# A nanobody against the methyltransferase RsmD

The target, 16S rRNA (guanine(966)-N(2))-methyltransferase RsmD from unclassified Betaproteobacteria, was represented by this sequence: MVRIIAGRWKRKQLIVLDKKNLRPTPSKIRETLFNWLTLRLDLSSALVLDLFCGSGALGIEAASRGAKQVNFIDSDQKVVDQLNYFIEGLGNPKNIKTYCKEAIEWLKLNQNAKFDLVFLDPPFESSLITETLPILYNQVNYNGYIYVEYDKEMNSLFDSIGFEVVRVGKSGAVRYCLITKK

The starting binder was a nanobody (VHH) of 125 residues: QVQLVESGGGLVQTGGSLRLSCAASGRTDGIIIMGWFRQAPGKEREFVSSIILPNDLTFYANSVKGRFTISRDNAKNTVYLQMNSLKAEDTAVYYCAAFAIVKGKNGYSYLEEYWGQGTQVTVSS

Predicted starting complex, target first:
């Protein structure tokens, strides 16, 4: 169970499917992230993309806090169905869209879509961050941000794709950061 | 395993040019990014330039834009850094780097970083 921290859906609970590859971002990390964003981004005008969305904890938090639009992507139909069930319970807000599709495929099919905030939290011990970031470079607006969760140091990689780290944190084995275009 | 061998470093006067080469060998089919980093004495290693495969999208540090050009030879798995209008502050050991997607024993793909031994570039007045 994951609880929404703030906004119009504060304290509502997301159900986390019991799957080995689903690891919802802890509430303390989510609070830290949105504190970082308070000084950097006007959510009410922000187009948000939750790639590899899982339970949707990050994207739903953004929507609850007033994001202009949030797109949720996950390749697992059961994950998307569970998220849609939760969204129906919220009254089917028109600023939320969900897609059951591989993240890289979705990005290639939607090349003209631009975003102010992207959540990039693929399964640990995968190459998906490295495969996805070069594509995202062209789909994140200038002065937009990518939030990345990862499990090993990646600063040389971020530099090599034209991103700079704005904030970084670590909680246990989880590393997380906010990056932006240089 | 990927092995990176840099060459082309040396001593050059201010305003001169050098061309660095980095040849990749071994299991190179997973490489998706190659690039150059440099480290001057007493300073942290810093990014210089990169090229993203296969589309050849390139990036440059602000300090080298317009003076350095990264390119590659697809057939040789080799990346080049053409360094023009060299300045004293370009003096450093230049390292080639490669980022590769590697299949593990358990079927997972993961990222490996590979680094060369470095080649010295010295720019004298």
């Amino acid at each position: 169970m994951v609880r929404i921290i703030a906004g119009r859906w504060k304290r509502k609970q997301l159900i986390v499917l019991d799957k080995k590859n689903l690891r919802p971002t802890p509430s303390k990390i989510r609070e830290t992230l949105f504190n970082w964003l308070t000084l950097r981004l006007d959510l009410s005008s922000a187009l948000v993309l939750d790639l590899f969305c899982g339970s949707g904890a990050l994207g739903i938090e953004a929507a609850s806090r007033g994001a202009k639009q949030v797109n949720f992507i996950d390749s697992d139909q059961k994950v998307v169905d569970q998220l849609n069930y939760f969204i129906e319970g919220l009254g089917n807000p028109k600023n939320i869209k969900t897609y059951c599709k591989e993240a890289i495929e979705w990005l290639k099919l939607n090349q003209n879509a631009k975003f102010d905030l992207v959540f990039l939290d693929p399964p640990f011990e995968s190459s998906l961050i490295t495969e996805t970031l070069p594509i995202l470079y062209n789909q994140v607006n200038y002065n937009g941000y990518i939030y990345v969760e990862y499990d090993k140091e990646m600063n040389s990689l971020f530099d090599s794709i034209g991103f700079e780290v704005v904030r970084v944190g670590k909680s246990g084995a989880v590393r997380y950061c906010l990056i932006t275009k240089k | 395993q990927v092995q990176l061998v840099e060459s082309g470093g040396g001593l050059v006067q201010t305003g001169g040019s050098l061309r660095l080469s980095c040849a990749a060998s071994g299991r190179t089919d997973g490489i998706i990014i190659m690039g150059w980093f440099r480290q001057a004495p007493g300073k942290e290693r810093e990014f210089v330039s990169s090229i993203i495969l296969p589309n050849d999208l390139t990036f440059y540090a602000n300090s080298v834009k317009g003076r350095f050009t990264i390119s590659r030879d697809n057939a040789k798995n080799t990346v080049y850094l053409q360094m023009n209008s060299l300045k004293a502050e370009d003096t450093a050991v230049y390292y080639c780097a490669a980022f590769a997607i590697v299949k593990g024993k358990n079927g997972y793909s993961y990222l490996e970083e590979y680094w060369g031994q470095g080649t010295q570039v010295t720019v004298s007045s």

The site combined helical and loop residues in two stretches of the target, Ser127 to Tyr137 and Lys152 to Gly162. The nanobody's CDR3 reached both, its CDR1 touched Thr130 and Ile161, and its CDR2 met Pro134, Tyr137 and Ser160 to Gly162. Framework residues Phe37 and Phe47 rested on the target's Ser156, Asp159 and Ser160. Numbering ran sequentially along each chain rather than by an antibody scheme.

All structures were computed, and the effect of each change was judged from a prediction model's score for the interface, not measured. Each design was made from the best one so far, the current lead, and compared with it.

## 1. p.Ser50Asp and p.Leu111Pro

Combining p.Ser50Asp in CDR2 with p.Leu111Pro in CDR3 gave a design far inferior by the score. Ser50 had hydrogen-bonded to the backbone of the target's Ser160, while Leu111 had lain against Thr130 and bonded through its own backbone to Lys152. The variant could not be placed reliably on the target. A negative charge near the target's Asp159, or proline's constraint on the loop, might have been responsible. The starting design remained the current lead.

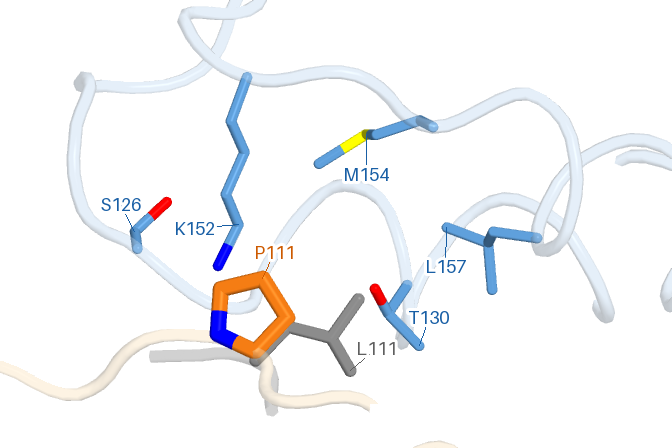
The p.Leu111Pro variant laid onto the earlier design's pose near Thr130 and Lys152, with the old side chain gray, the new one orange and target residues blue. Throughout, dashed lines are the polar contacts of just the one model drawn; some don't hold up in repeat predictions, and the text doesn't count them.

## 2. p.Phe59Leu

The CDR2 change p.Phe59Leu was expected to hurt and was set aside. The phenylalanine ring had spanned the target's Tyr137, Ile161 and Gly162, whereas leucine reached only Ile161. Although still hydrophobic, the smaller side chain apparently covered too little of this patch.

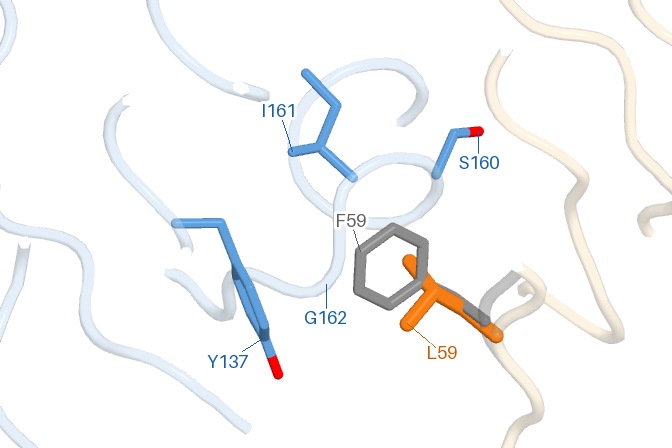
The p.Phe59Leu change beside the target's Tyr137, Ile161 and Gly162.

## 3. p.Leu57Gln

With p.Leu57Gln, also in CDR2, the design was superior by the score. Leucine had made no consistent contact, but glutamine formed a hydrogen bond with the target's Asn138. An amide can both donate and accept such bonds, which probably suited this polar neighbor. The design became the current lead.

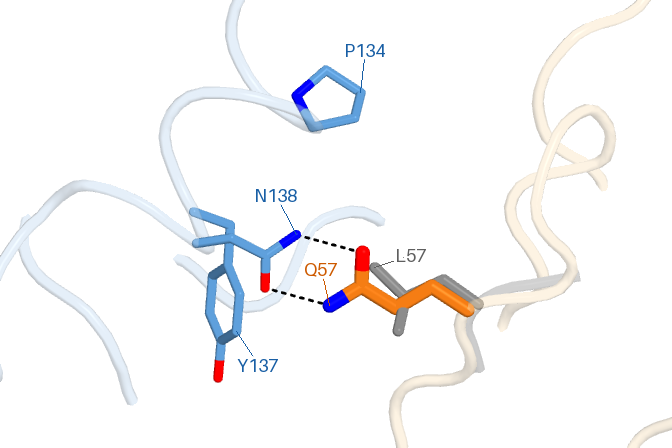
The p.Leu57Gln change with the target's Pro134, Tyr137 and Asn138.

## 4. p.Phe99Tyr and p.Ser109Leu

Two CDR3 changes, p.Phe99Tyr and p.Ser109Leu, were together expected to hurt. Tyr99 sat against the target's Ser156 and Leu157, as phenylalanine had. Ser109 had shared a backbone-to-backbone hydrogen bond with the target's Ser127, but Leu109 merely grazed Glu125 to Ser127. The lost bond was the visible difference, although a cost from the added hydroxyl at position 99 could not be excluded. Neither change was kept.

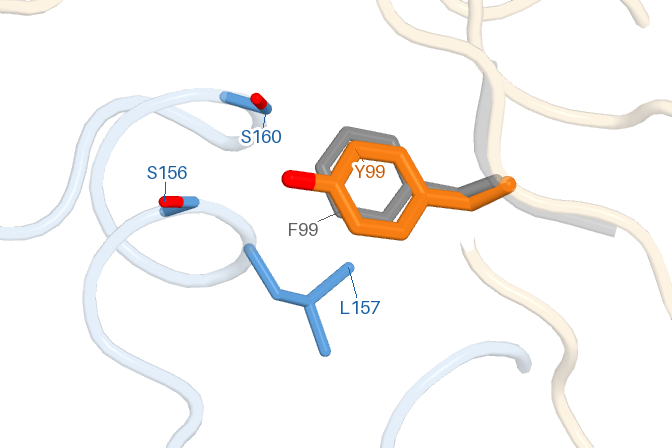
The p.Phe99Tyr change next to the target's Ser156, Leu157 and Ser160.

## 5. p.Ile101Phe

By the score, p.Ile101Phe in CDR3 was far inferior to the current lead. Isoleucine had nestled against the target's Ser127 and Glu131, and phenylalanine retained only Ser127. Losing Glu131 may have contributed, since the larger side chain engaged less of the helix. Isoleucine stayed.

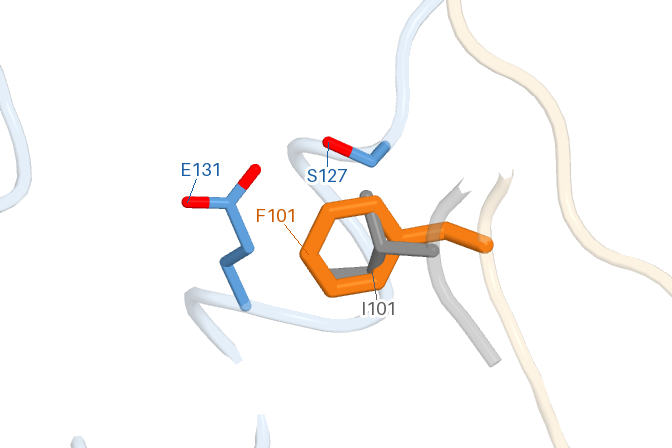
The p.Ile101Phe change alongside the target's Ser127 and Glu131.

## 6. p.Ile33Asn

Introducing p.Ile33Asn into CDR1 was expected to hurt severely. Ile33 had pressed against the target's Ile161, and with asparagine the prediction yielded no trustworthy binding arrangement. A polar amide was probably a poor substitute in this contact between two hydrocarbon side chains. The change was discarded.

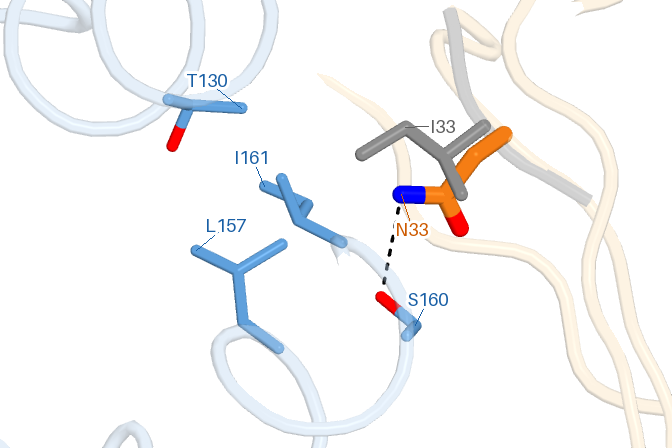
The p.Ile33Asn change near the target's Leu157, Ser160 and Ile161.

## 7. p.Ser50Tyr

The design carrying p.Ser50Tyr was inferior by the score and was dropped. The nanobody adopted a different pose, in which Tyr50 lay on the target's Thr130 and Pro134, without serine's hydrogen bond to the Ser160 backbone. The original arrangement seemingly had no room for so large a ring.

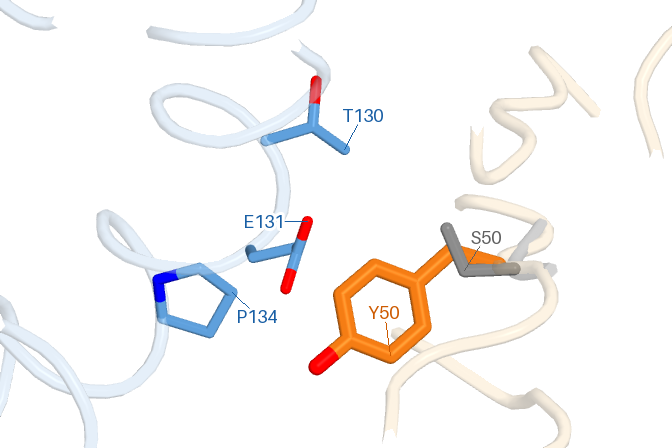
The p.Ser50Tyr change with the old binder laid onto the new pose, beside the target's Thr130, Glu131 and Pro134.

## 8. p.Pro54Phe and p.Tyr108Arg

Pairing p.Pro54Phe in CDR2 with p.Tyr108Arg in CDR3 was expected to help, and this design became the current lead. Pro54 had lacked a stable partner, whereas Phe54 covered the target's hydrophobic Pro134 and Ile135. Tyr108 had only brushed the target's Asn21 and Glu125; Arg108 formed a salt bridge with Glu125, though it also approached the like charge of Lys20.

Elsewhere, the binder's Ile52 made contact with Pro134 and its Gln57 with Tyr137. Both the added nonpolar packing and the charge pair could have contributed, and neither change was tested alone.

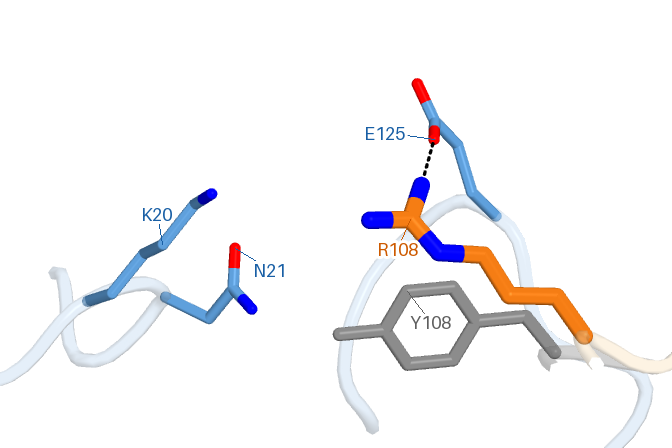
The p.Tyr108Arg change among the target's Lys20, Asn21 and Glu125.

## 9. p.Phe59Tyr

Adding a hydroxyl through p.Phe59Tyr left the design inferior by the score. Tyrosine preserved the contacts with the target's Tyr137, Ile161 and Gly162 and added a hydrogen bond to the Ile161 backbone. However, the binder's Ile52 lost Pro134 and its Gln57 lost Tyr137, while Arg108 moved away from Lys20. The new bond may have come at the expense of neighboring packing. Phe59 was retained.

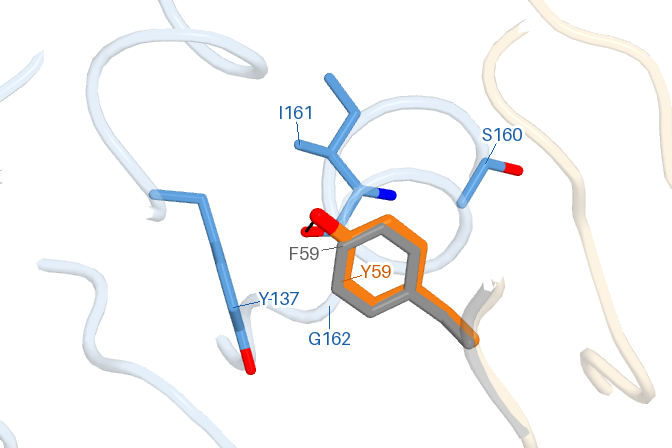
The p.Phe59Tyr change with the target's Tyr137, Ile161 and Gly162.

## 10. p.Phe59Leu and p.Tyr110Val

The combination of p.Phe59Leu with p.Tyr110Val in CDR3 was expected to hurt greatly and was not adopted. Leu59 only skimmed the target's Asp159 to Gly162, and both it and Gln57 were out of contact with Tyr137. Position 110 exchanged a faint contact with the target's Ser127 for one with Ser126. Leu59 had already been unfavorable in an earlier background, so the share due to valine was uncertain.

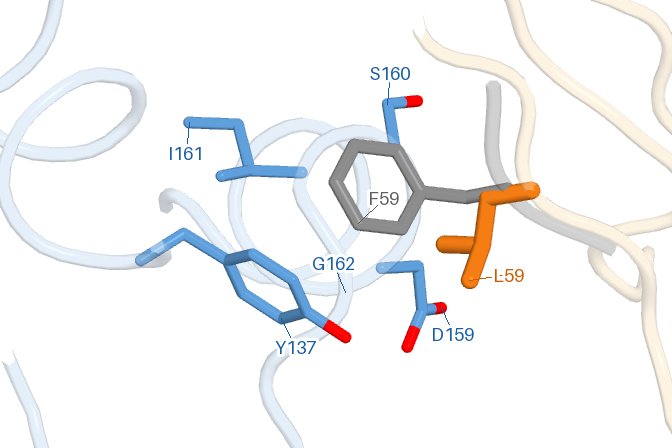
The p.Phe59Leu change beside the target's Tyr137 and Asp159 to Gly162.

## 11. p.Leu111Ile

The change p.Leu111Ile was about equivalent by the score, and the current lead stood. Isoleucine kept the contact with the target's Thr130 and the backbone hydrogen bond to Lys152, but traded packing against Lys152 for Ser127. The binder's Ile101 also gave up a contact with Thr130. Moving the branch on a side chain of the same size seemed to redistribute contacts without net benefit.

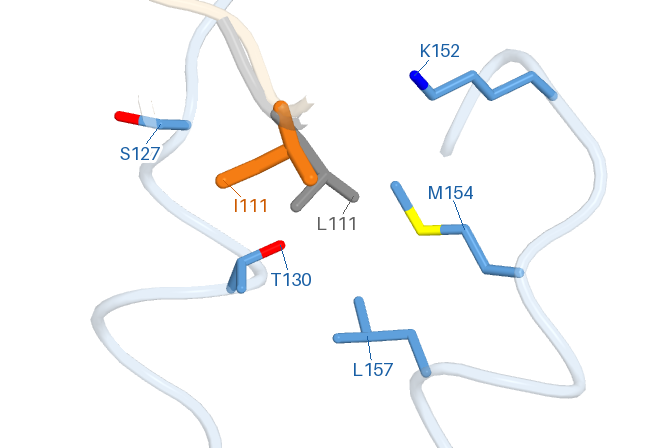
The p.Leu111Ile change near the target's Ser127, Thr130 and Lys152.

## 12. p.Asn55Ile

In CDR2, p.Asn55Ile was expected to hurt. Asparagine had been in marginal contact with the target's Asn138, while isoleucine settled against Pro134; meanwhile, the binder's Ile101 lost Thr130. The contacts offered no clear explanation, although Phe54 already covered Pro134 and a further hydrophobic group may have had little to add. Asn55 stayed.

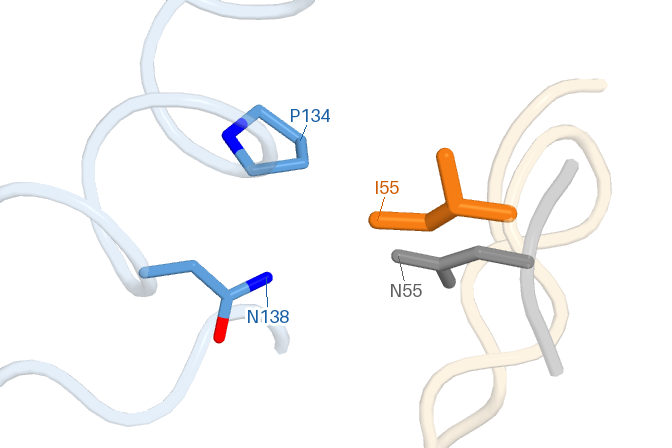
The p.Asn55Ile change with the target's Pro134 and Asn138.

## 13. p.Phe59Leu and p.Tyr110Glu

Together, p.Phe59Leu and p.Tyr110Glu were far inferior by the score. Leu59 reached the target's Ile161 and Gly162 but not Tyr137, and Glu110 just touched Ser126 instead of Ser127. The binder's Gln57 lost Tyr137, Ile101 lost Thr130, and Arg108 drew away from Lys20. Both designs replacing Tyr110 had fared badly, hinting that its ring supported CDR3, but both also carried Leu59. The pair was rejected.

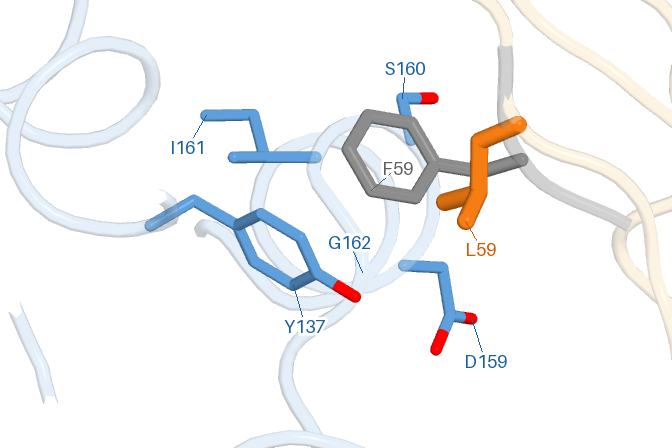
The p.Phe59Leu change shown with the target's Tyr137, Ile161 and Gly162.

## 14. p.Phe59Tyr and p.Ile101Leu

When p.Phe59Tyr was joined by p.Ile101Leu, the pair was expected to hurt badly. Tyr59 again kept phenylalanine's partners and bonded to the backbone of the target's Ile161. Ile101 had spanned the target's Ser127, Thr130 and Glu131, but leucine missed Ser127. Because Tyr59 alone had cost less in the same background, leucine's different branching probably added to the penalty. The current lead was unchanged.

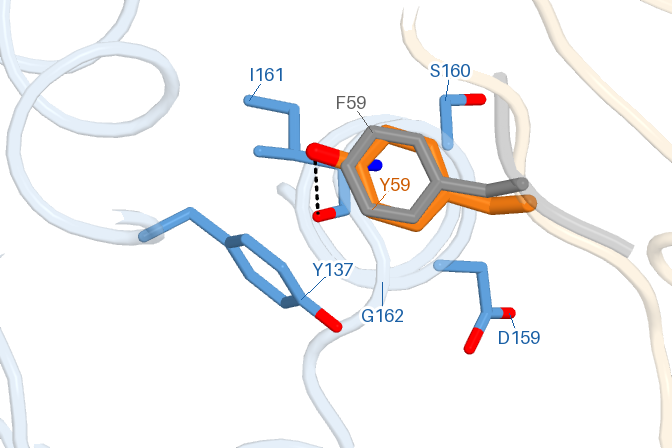
The p.Phe59Tyr change next to the target's Tyr137 and Asp159 to Gly162.

## 15. p.Leu111Ala

Shortening a CDR3 side chain with p.Leu111Ala produced a design far superior by the score, which became the current lead. Alanine lay against the target's Ser127 and Thr130, giving up both leucine's packing on Lys152 and the backbone hydrogen bond to it. The binder's Phe99 gained a contact with Ser160, Ile52 lost Pro134, and Arg108 was no longer near Lys20.

The small methyl group may have let the loop seat more comfortably, with some relief of charge repulsion, although the contacts alone did not account for so large a gain.

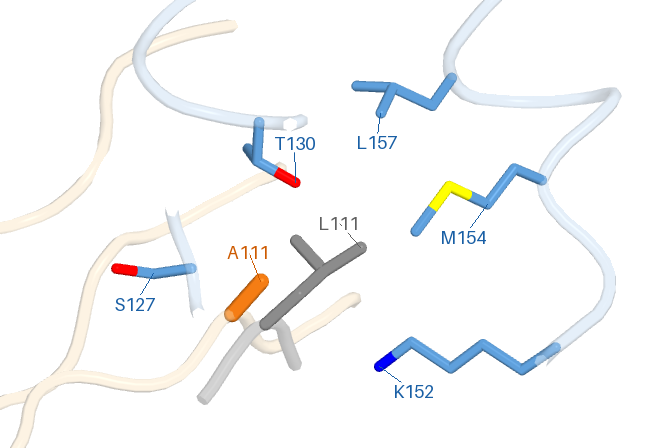
The p.Leu111Ala change among the target's Ser127, Thr130 and Lys152.

## 16. p.Ile33His

The CDR1 change p.Ile33His was expected to hurt substantially. Histidine kept isoleucine's contact with the target's Ile161 and added a hydrogen bond to Ser160. The binder's Ile52 regained Pro134, but Ile32 lost Thr130. As with asparagine, a polar group appeared ill-suited to this position, even when it found a bonding partner. Ile33 was kept.

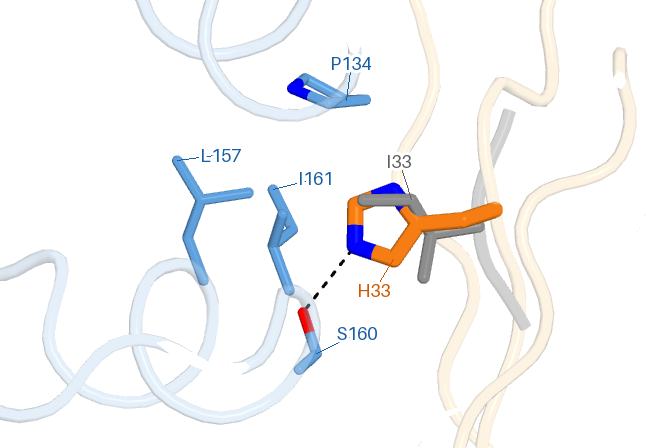
The p.Ile33His change beside the target's Leu157, Ser160 and Ile161.

## 17. p.Phe59Gln and p.Ile101Tyr

A design with p.Phe59Gln and p.Ile101Tyr was roughly level by the score and did not displace the current lead. Gln59 hydrogen-bonded to the target's Tyr137 and the Ile161 backbone while still resting on Ile161 and Gly162. Tyr101 kept only Glu131 of isoleucine's three partners. The binder's Ile32 gained Glu131 and Pro134, Ile52 gained Pro134, and Ala111 lost Thr130. Gains and losses may have balanced, leaving the separate effect of each change unknown.

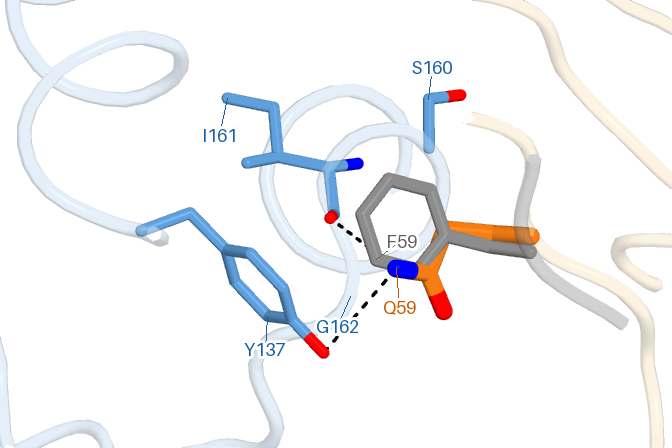
The p.Phe59Gln change with the target's Tyr137, Ile161 and Gly162.

## 18. p.Ile32Arg and p.Phe59Trp

Making p.Ile32Arg in CDR1 alongside p.Phe59Trp was expected to hurt, and neither was carried forward. Ile32 had leaned on the target's Thr130, whereas arginine found no lasting partner. Trp59 retained Tyr137, Ile161 and Gly162 and added a hydrogen bond to Tyr137. The binder's Ile52 gained Pro134, but Ala111 lost Thr130. Reduced packing around Thr130 was a plausible cause, though tryptophan's bulk could also have mattered.

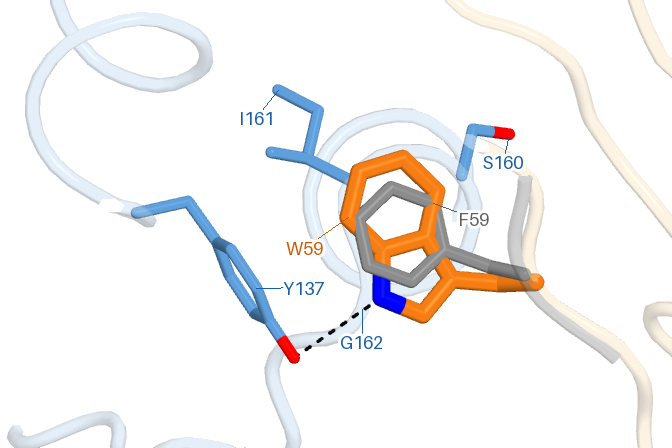
The p.Phe59Trp change near the target's Tyr137, Ile161 and Gly162.

## The resulting nanobody

Design 15 was the best overall, carrying p.Pro54Phe, p.Leu57Gln, p.Tyr108Arg and p.Leu111Ala. It was far superior to the starting design by the score, and its interface was predicted with confidence.

Its sequence was: QVQLVESGGGLVQTGGSLRLSCAASGRTDGIIIMGWFRQAPGKEREFVSSIILFNDQTFYANSVKGRFTISRDNAKNTVYLQMNSLKAEDTAVYYCAAFAIVKGKNGRSYAEEYWGQGTQVTVSS

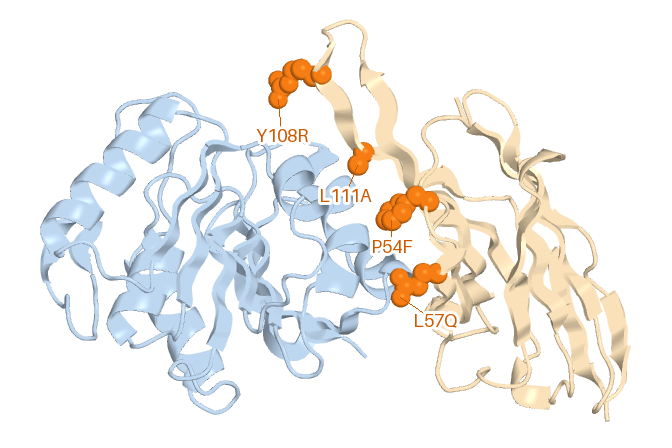
The whole final complex, with the target pale blue, the binder pale orange and side chains that differ from the start as orange spheres.

## What the target asked of a binder

The predictions favored a largely nonpolar binding face. On one side, the binder's Ile33 met the target's Ile161, Phe59 spanned Tyr137, Ile161 and Gly162, and the small Ser50 bonded to the Ser160 backbone. The binder's Phe99, supported by framework Phe37, Phe47 and Trp115, covered the target's Ser156, Leu157, Asp159 and Ser160. On the other side, the binder's Ile32, Ile101 and Ala111 gathered around Thr130, with a small side chain strongly preferred at position 111.

At the edge of the site, the predictions favored an amide at binder position 57, facing the target's Asn138. Phe54, over Pro134 and Ile135, and Arg108 were supported only as a pair, and Arg108 was not among the final design's main contacts.

The changes to avoid, by these predictions, were polar residues at binder position 33, a bulky ring at 50, isoleucine at 55, leucine or tyrosine at 59, and phenylalanine or probably leucine at 101. Glutamine at 59 and tyrosine at 101 were tolerated together but were not tested apart. Extra hydrogen bonds did not reliably help when nearby packing was lost, and the largest predicted gain came from a smaller side chain in a design that gave one up.